The target was a bacterial HU family DNA-binding protein.

Target sequence: MTKAELIESVARTVHQPKKTVARTIEVTFQQIAKSIRKEKRFWVPGFGTFSVRRRRARAGFNPRTNTRMTIPSARTVGFRPSPELKKGL

Starting binder sequence: HEEDGEGEGEPLSPEKVILVLLYLYTVEMVAAGYYRGGAFDELREFLEEEIPAAEEILREVRRRDARLARIIERTLRRLRATYREINQ

Folding the sequences together gives this model.
Amino acid sequence: MTKAELIESVARTVHQPKKTVARTIEVTFQQIAKSIRKEKRFWVPGFGTFSVRRRRARAGFNPRTNTRMTIPSARTVGFRPSPELKKGL
Amino acid sequence: HEEDGEGEGEPLSPEKVILVLLYLYTVEMVAAGYYRGGAFDELREFLEEEIPAAEEILREVRRRDARLARIIERTLRRLRATYREINQ
């Protein structure tokens, strides 16, 4: 699901203009990202937990090009959905 | 046939629709982040958990919200393609 699909579907669900919903979603995720960078985790009850993971540079394999490569040191954001999210449908 | 109910196809609440939409978006955003960062082991493990979960959600949604079901199906198609790519 793309960001544009998310915005359109939410706007339809809450009966609000797409521009208003887009701004709200963008600011919300910007604040979530800021909080994750600062706190290393962000917990949303009933939805899940975002976490920051740090990886050291290491040897790896690029599956797209089928070549060996050095995977650089990086931070990534992981997500683990809550059990309530998966069972509440 | 005059069956008004095609099973238990009661509409999802707006809150549940939004929750599913946020879930699908979050899964794709996180997967893209792993991919861009070269974290392919983490990506594989993540997709092994989230693809079956999204499939279960689709089974619940399919008879209740056709539009949302199509969004889930498109999301699954993309996630499965990524999974095949990183496991070659």

All structures and binding effects described here were computed, and would need to be confirmed by experiment.

R67K, in the binder's third helix, left predicted affinity essentially unchanged. Arg67 had rested against the target's Arg12, placing like charges close together, whereas Lys67 made no consistent contact with the target. Binder Glu28 also lost its hydrogen bond to the backbone of target Met1. Any relief of repulsion may have been offset by the lost contacts, and the starting design remained the parent sequence.

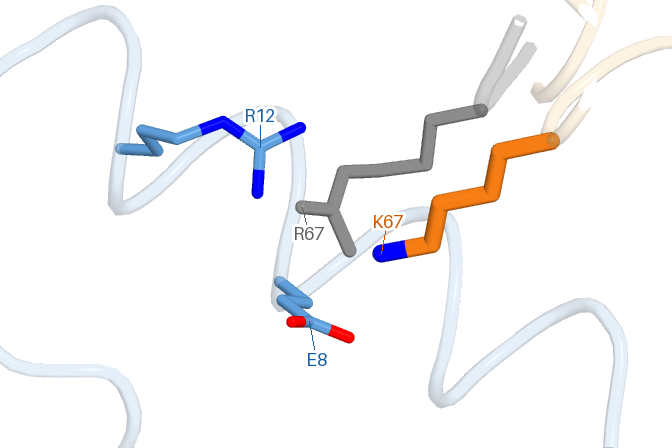
R67K, with the old side chain in gray, the new one in orange, and target Glu8 and Arg12 in blue. Here and below, any dashes link polar atoms that lie close in one sampled model; the discussion ignores those that don't recur across predictions.

The T26N variant, altered in the first helix, was predicted to bind worse. Thr26 had sat against the target's Phe50 and Phe79, and with asparagine the binder could not be placed reliably. A polar amide is probably a poorer partner for those aromatic rings than threonine, which offers them a methyl group.

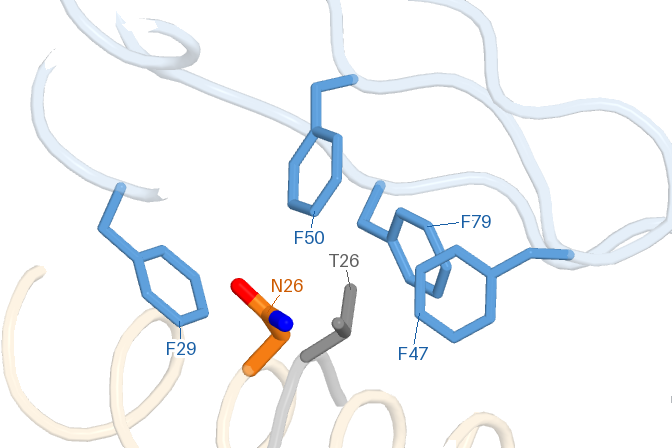
T26N among target Phe29, Phe47, Phe50 and Phe79.

For R78I, in the third helix, the predicted effect was negative. Arg78 had formed a salt bridge with Glu5 on a target helix, a pairing that isoleucine cannot make. The variant's binding mode was uncertain, so the missing charge was a plausible explanation only.

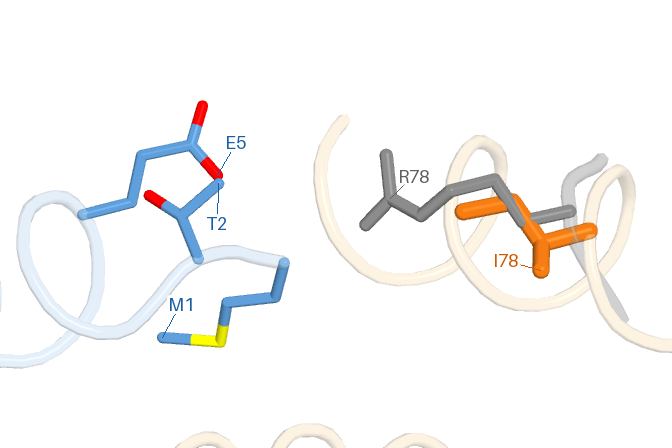
R78I beside target Met1, Thr2 and Glu5.

T26A scored below the parent sequence. No dependable model of the complex emerged, but alanine would be expected to fill less of the space beside target Phe50 and Phe79. Since a polar replacement and a small nonpolar one both fared worse, threonine's particular size and branched shape seemed to matter here.

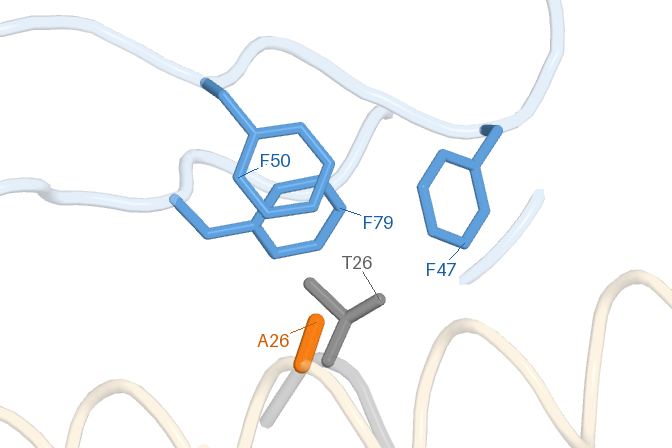
T26A with target Phe47, Phe50 and Phe79.

K16Q, near the beginning of the first helix, was expected to reduce affinity. Lys16 had only grazed target Gly88, and the variant had no well-defined position on the target, so the contacts did not explain the result. One possibility was that a positive charge suited the target's nearby C-terminus.

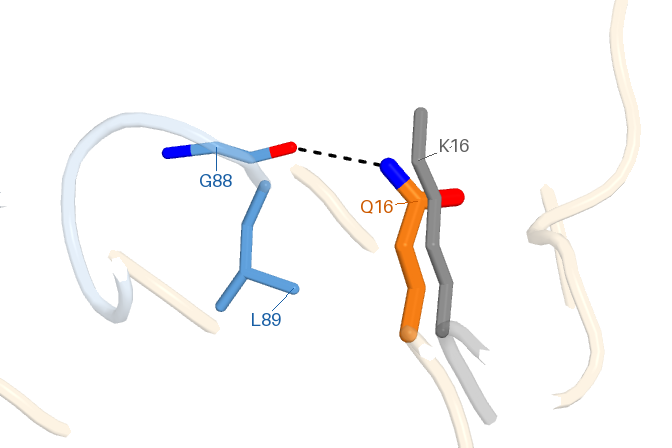
K16Q near target Gly88 and Leu89.

At the binder's own C-terminus, Q88S made no appreciable difference to predicted binding and was not kept. Gln88 had hydrogen-bonded to the backbone of Pro63 in a target loop, which the shorter serine hardly reached. That bond appeared dispensable, as is common for polar contacts at a flexible chain end, where water competes readily.

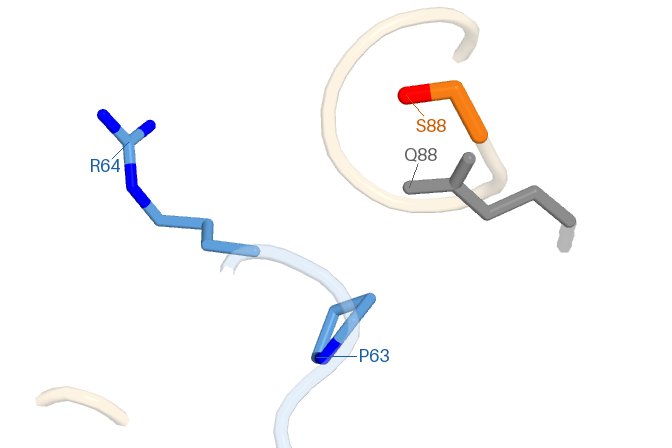
Q88S next to target Pro63 and Arg64.

A53F, in the second helix, produced a predicted gain. Alanine had touched only Lys86 of the target, while phenylalanine kept that contact and extended to Pro81 and Leu85. Binder Lys16 also acquired a hydrogen bond to the backbone of target Lys87. The ring probably covered a nonpolar patch that alanine was too small to reach. This variant became the parent sequence.

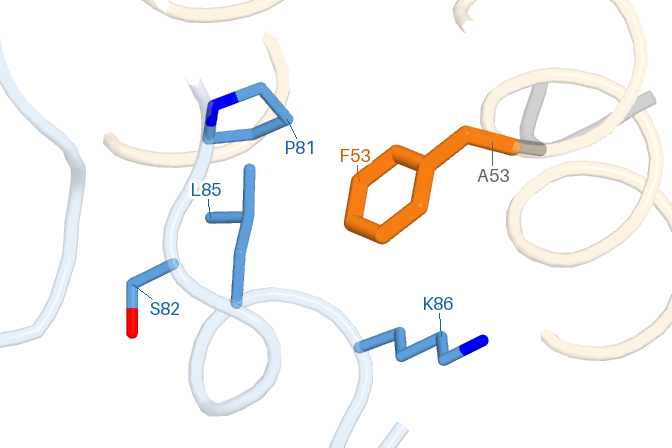
A53F with target Pro81, Ser82, Leu85 and Lys86.

On that background, K16M was predicted to bind worse. Lys16 had been donating hydrogen bonds to the backbone of target Glu84, Leu85 and Lys87 while leaning on Leu89. Methionine lay against target Gly88 and Leu89 but made none of those bonds. Together with the glutamine result, this suggested that lysine's charged amine was the useful feature, well matched to the carbonyl oxygens exposed at the end of a helix.

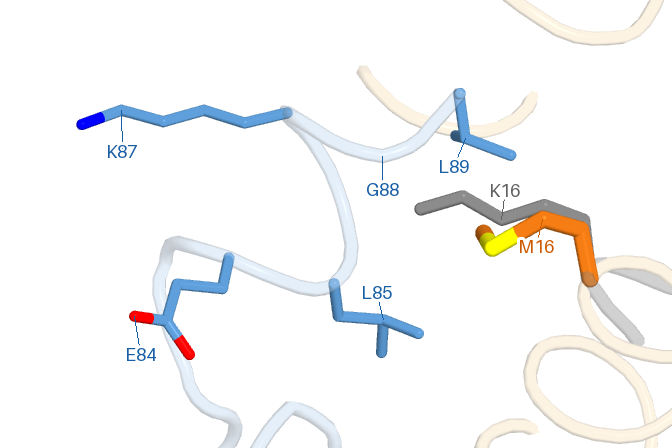
K16M alongside target Glu84, Leu85, Lys87, Gly88 and Leu89.

E42R reversed a charge in the second helix and brought a large predicted loss. Glu42 had formed a salt bridge with target Arg58; the new arginine instead lay against target Arg53, positive charge beside positive charge. Binder Ile86 also lost contact with target Pro63. The target's strands are rich in arginine here, so exchanging attraction for repulsion was the likely cause.

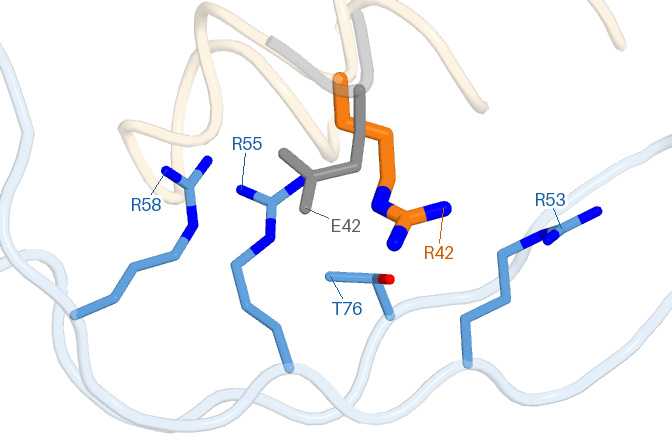
E42R amid target Arg53, Arg55, Arg58 and Thr76.

The third-helix mutation I71S scored above the parent sequence. Ile71 had been only marginally in contact with target Met1 and Ser9, and serine merely brushed Met1. Elsewhere, binder Val61 came to rest on target Leu89, while binder Glu42 lost its salt bridge to target Arg58. These mixed changes offered no clear explanation. The mutation was carried forward, making A53F/I71S the parent sequence.

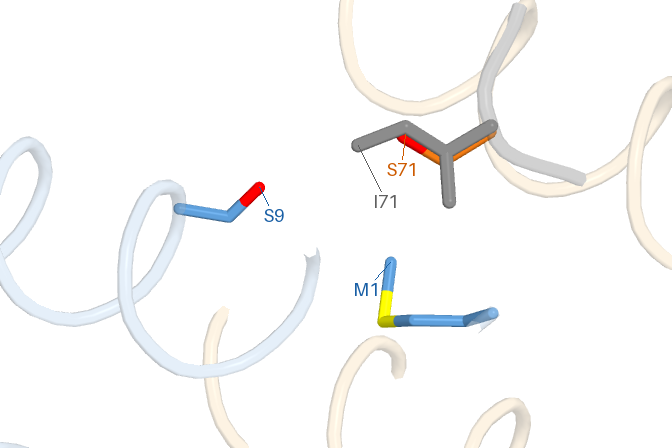
I71S near target Met1 and Ser9.

With K16E, the predicted effect was strongly negative. In the parent sequence, Lys16 had hydrogen-bonded to the backbone of target Glu84 and Lys87 and touched Leu89; the variant gave no trustworthy arrangement of the two chains. A carboxylate cannot donate those bonds and would probably be repelled by the carbonyls. This fitted the pattern at position 16, where neutral replacements scored lower and charge reversal much lower.

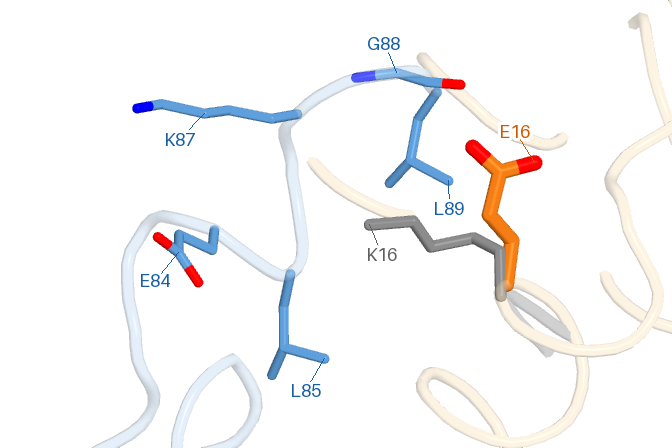
K16E laid onto the parent sequence's pose, with target Glu84, Leu85, Lys87, Gly88 and Leu89.

Y25L, in the first helix, scored level with the parent sequence. Tyr25 had spread across target Met1, Thr2, Lys3, Leu6 and Phe29, and leucine retained only Lys3 and Phe29. Neighboring contacts rearranged, with binder Ile18 picking up target Ser9 and Val10, which may have compensated. The aromatic ring seemed less important than its broad footprint implied, although tyrosine stayed in the sequence.

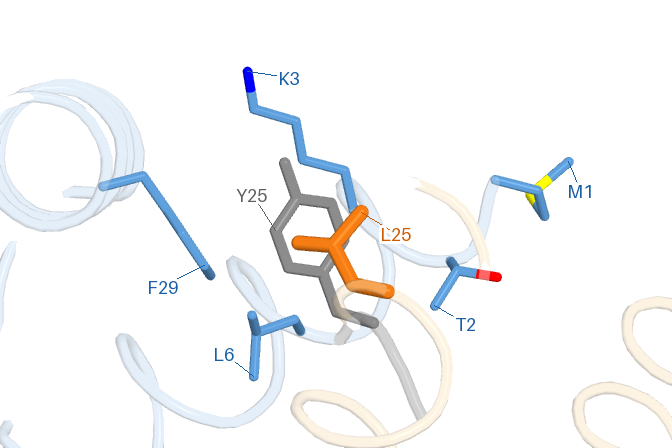
Y25L with target Met1, Thr2, Lys3, Leu6 and Phe29.

Y23I, on the same helix, was expected to reduce affinity sharply. Tyr23 had nestled against target Phe79, Pro81 and Leu85, and with isoleucine the binder's placement became uncertain. A shorter, branched side chain presumably could not span this nonpolar surface as the flat ring had.

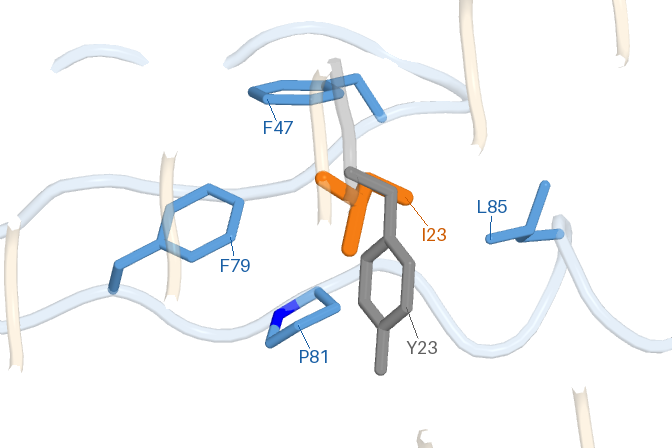
Y23I among target Phe47, Phe79, Pro81 and Leu85.

F53L led to a predicted loss. Leucine still met target Pro81 and Lys86 but no longer reached Leu85, which binder Leu19 now touched. The hydrogen bond from binder Lys16 to the backbone of target Glu84 disappeared, as did the contact between binder Val61 and target Leu89. Phenylalanine had thus outscored both alanine and leucine, suggesting that the site rewarded the reach of a ring beyond simple hydrophobicity.

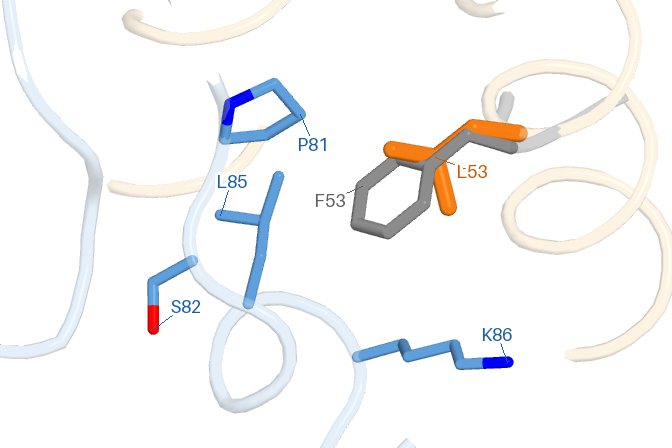
F53L beside target Pro81, Ser82, Leu85 and Lys86.

The predicted effect of R74N, in the third helix, was neutral, and the mutation was not adopted. Arg74 had formed a salt bridge with target Glu5 in the starting design, but in the parent sequence it was only just in contact. Asn74 had no stable partner on the target, so there had apparently been little to lose.

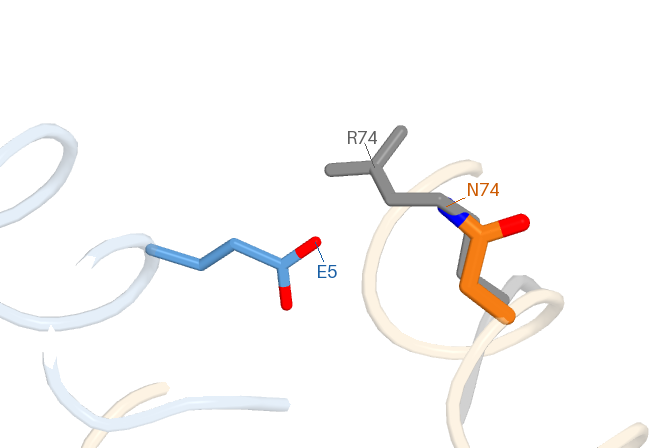
R74N and target Glu5.

V30L lengthened a side chain in the first helix and was predicted to bind worse. Val30 had sat over Gly78 in a target strand, whereas leucine contacted the flanking Val77 and Phe79. Binder Tyr34 gained a hydrogen bond to the backbone of target Val77, but binder Phe46 lost its hold on target Phe79. The extra bulk may have disturbed a close fit over the glycine.

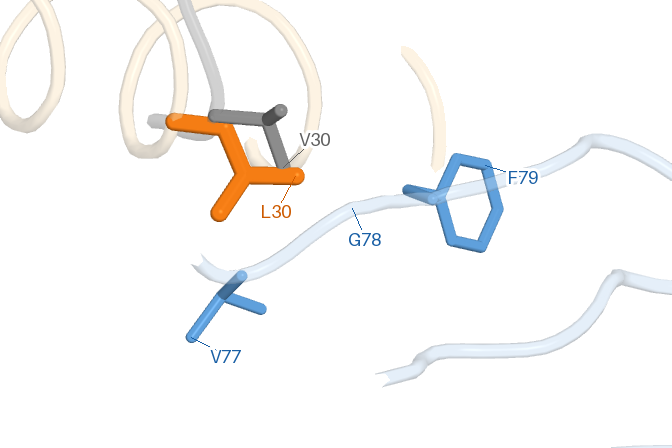
V30L with target Val77, Gly78 and Phe79.

S71L was predicted to bind about as well as the parent sequence, so serine was retained. Leucine made fuller contact with target Met1 than serine had, and binder Leu21 gained a contact with target Val10. Because a nonpolar residue matched serine, polarity was unlikely to explain the earlier predicted gain from I71S. Removing isoleucine's beta-branched shape from this helical position might have mattered more.

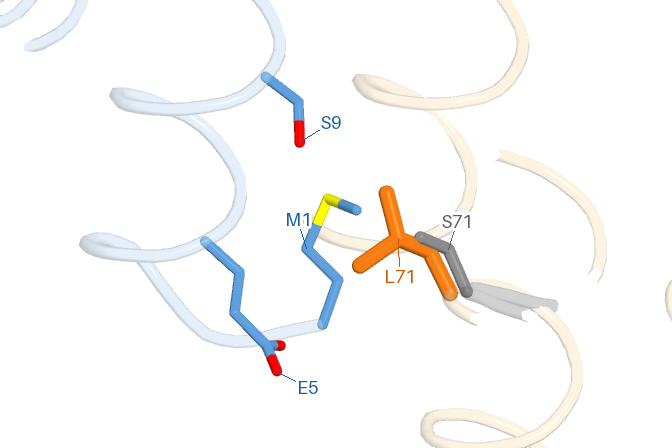
S71L near target Met1, Glu5 and Ser9.

E60R, in the second helix, was expected to enhance affinity. Glu60 had rested on target Leu89. Arginine preserved that contact, lay along target Lys86 and hydrogen-bonded to its backbone. This put like charges close together, and binder Glu56 lost its salt bridge to the same lysine, but the added bond and packing apparently outweighed both costs. The mutation joined the parent sequence.

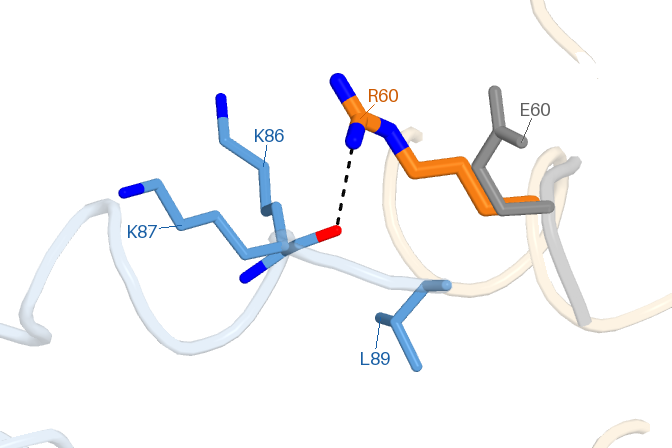
E60R alongside target Lys86, Lys87 and Leu89.

I57W, a helical turn away, scored far below the parent sequence. Both isoleucine and tryptophan contacted target Leu89, so the larger ring found no new partner. Meanwhile, binder Lys16 lost its hydrogen bond to the backbone of target Lys87 and its contact with Leu89, and binder Glu56 parted from target Lys86. Tryptophan probably crowded the target's C-terminus out of its favored position.

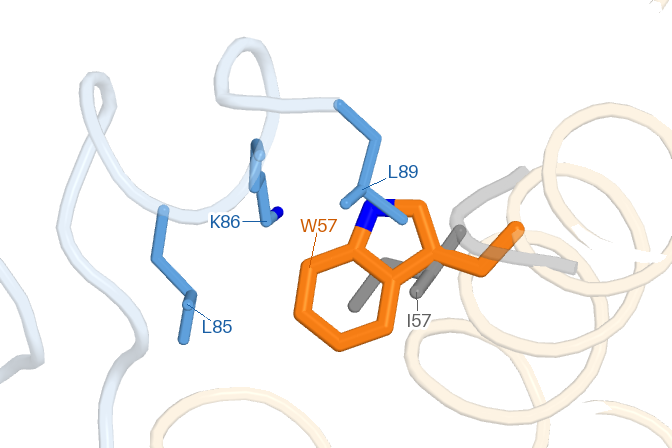
I57W with target Leu85, Lys86 and Leu89.

The best design overall was A53F/I71S/E60R. It was predicted to bind far better than the starting design, and its interface was modelled with confidence.

Best binder sequence: HEEDGEGEGEPLSPEKVILVLLYLYTVEMVAAGYYRGGAFDELREFLEEEIPFAEEILRRVRRRDARLARSIERTLRRLRATYREINQ

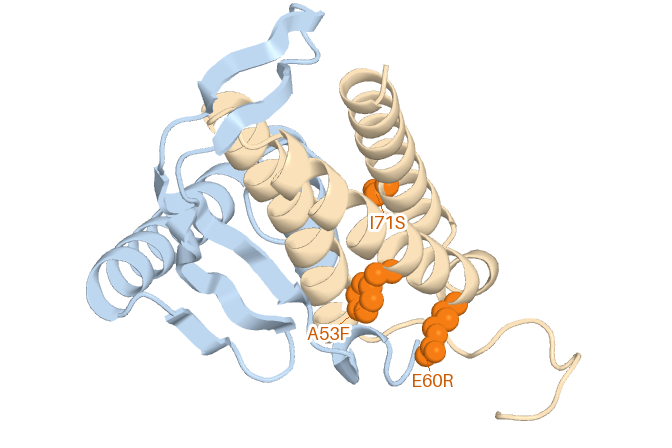
The whole A53F/I71S/E60R complex, with the target in pale blue, the binder in pale orange and the mutated side chains as orange spheres.

Taken together, the predictions favored a binder whose first helix fitted the target's nonpolar surface closely. Binder Leu19 and Leu22 lay against target Phe47, although neither was varied. The evidence supported an aromatic residue at binder position 23 against target Phe79, Pro81 and Leu85, threonine at 26 against target Phe50 and Phe79, and a compact valine at 30 over target Gly78. From the second helix, phenylalanine at 53 extended the cover across target Pro81, Leu85 and Lys86.

Around that core, the preferred charge depended on the region. At the target's C-terminus, the predictions favored long, positive hydrogen-bond donors, binder Lys16 and Arg60, with the moderately sized Ile57 against target Leu89. They favored glutamate over arginine at binder position 42, facing the arginine-rich strands, and arginine at 78 opposite target Glu5. Binder positions 25, 67, 74 and 88 tolerated the replacements tried, and position 71 accepted serine or leucine, with serine scoring above isoleucine. The changes most worth avoiding were those with the largest predicted losses: reversing the charge at binder position 16 or 42, replacing the ring at 23 with a short branched side chain, and placing a bulky ring at 57.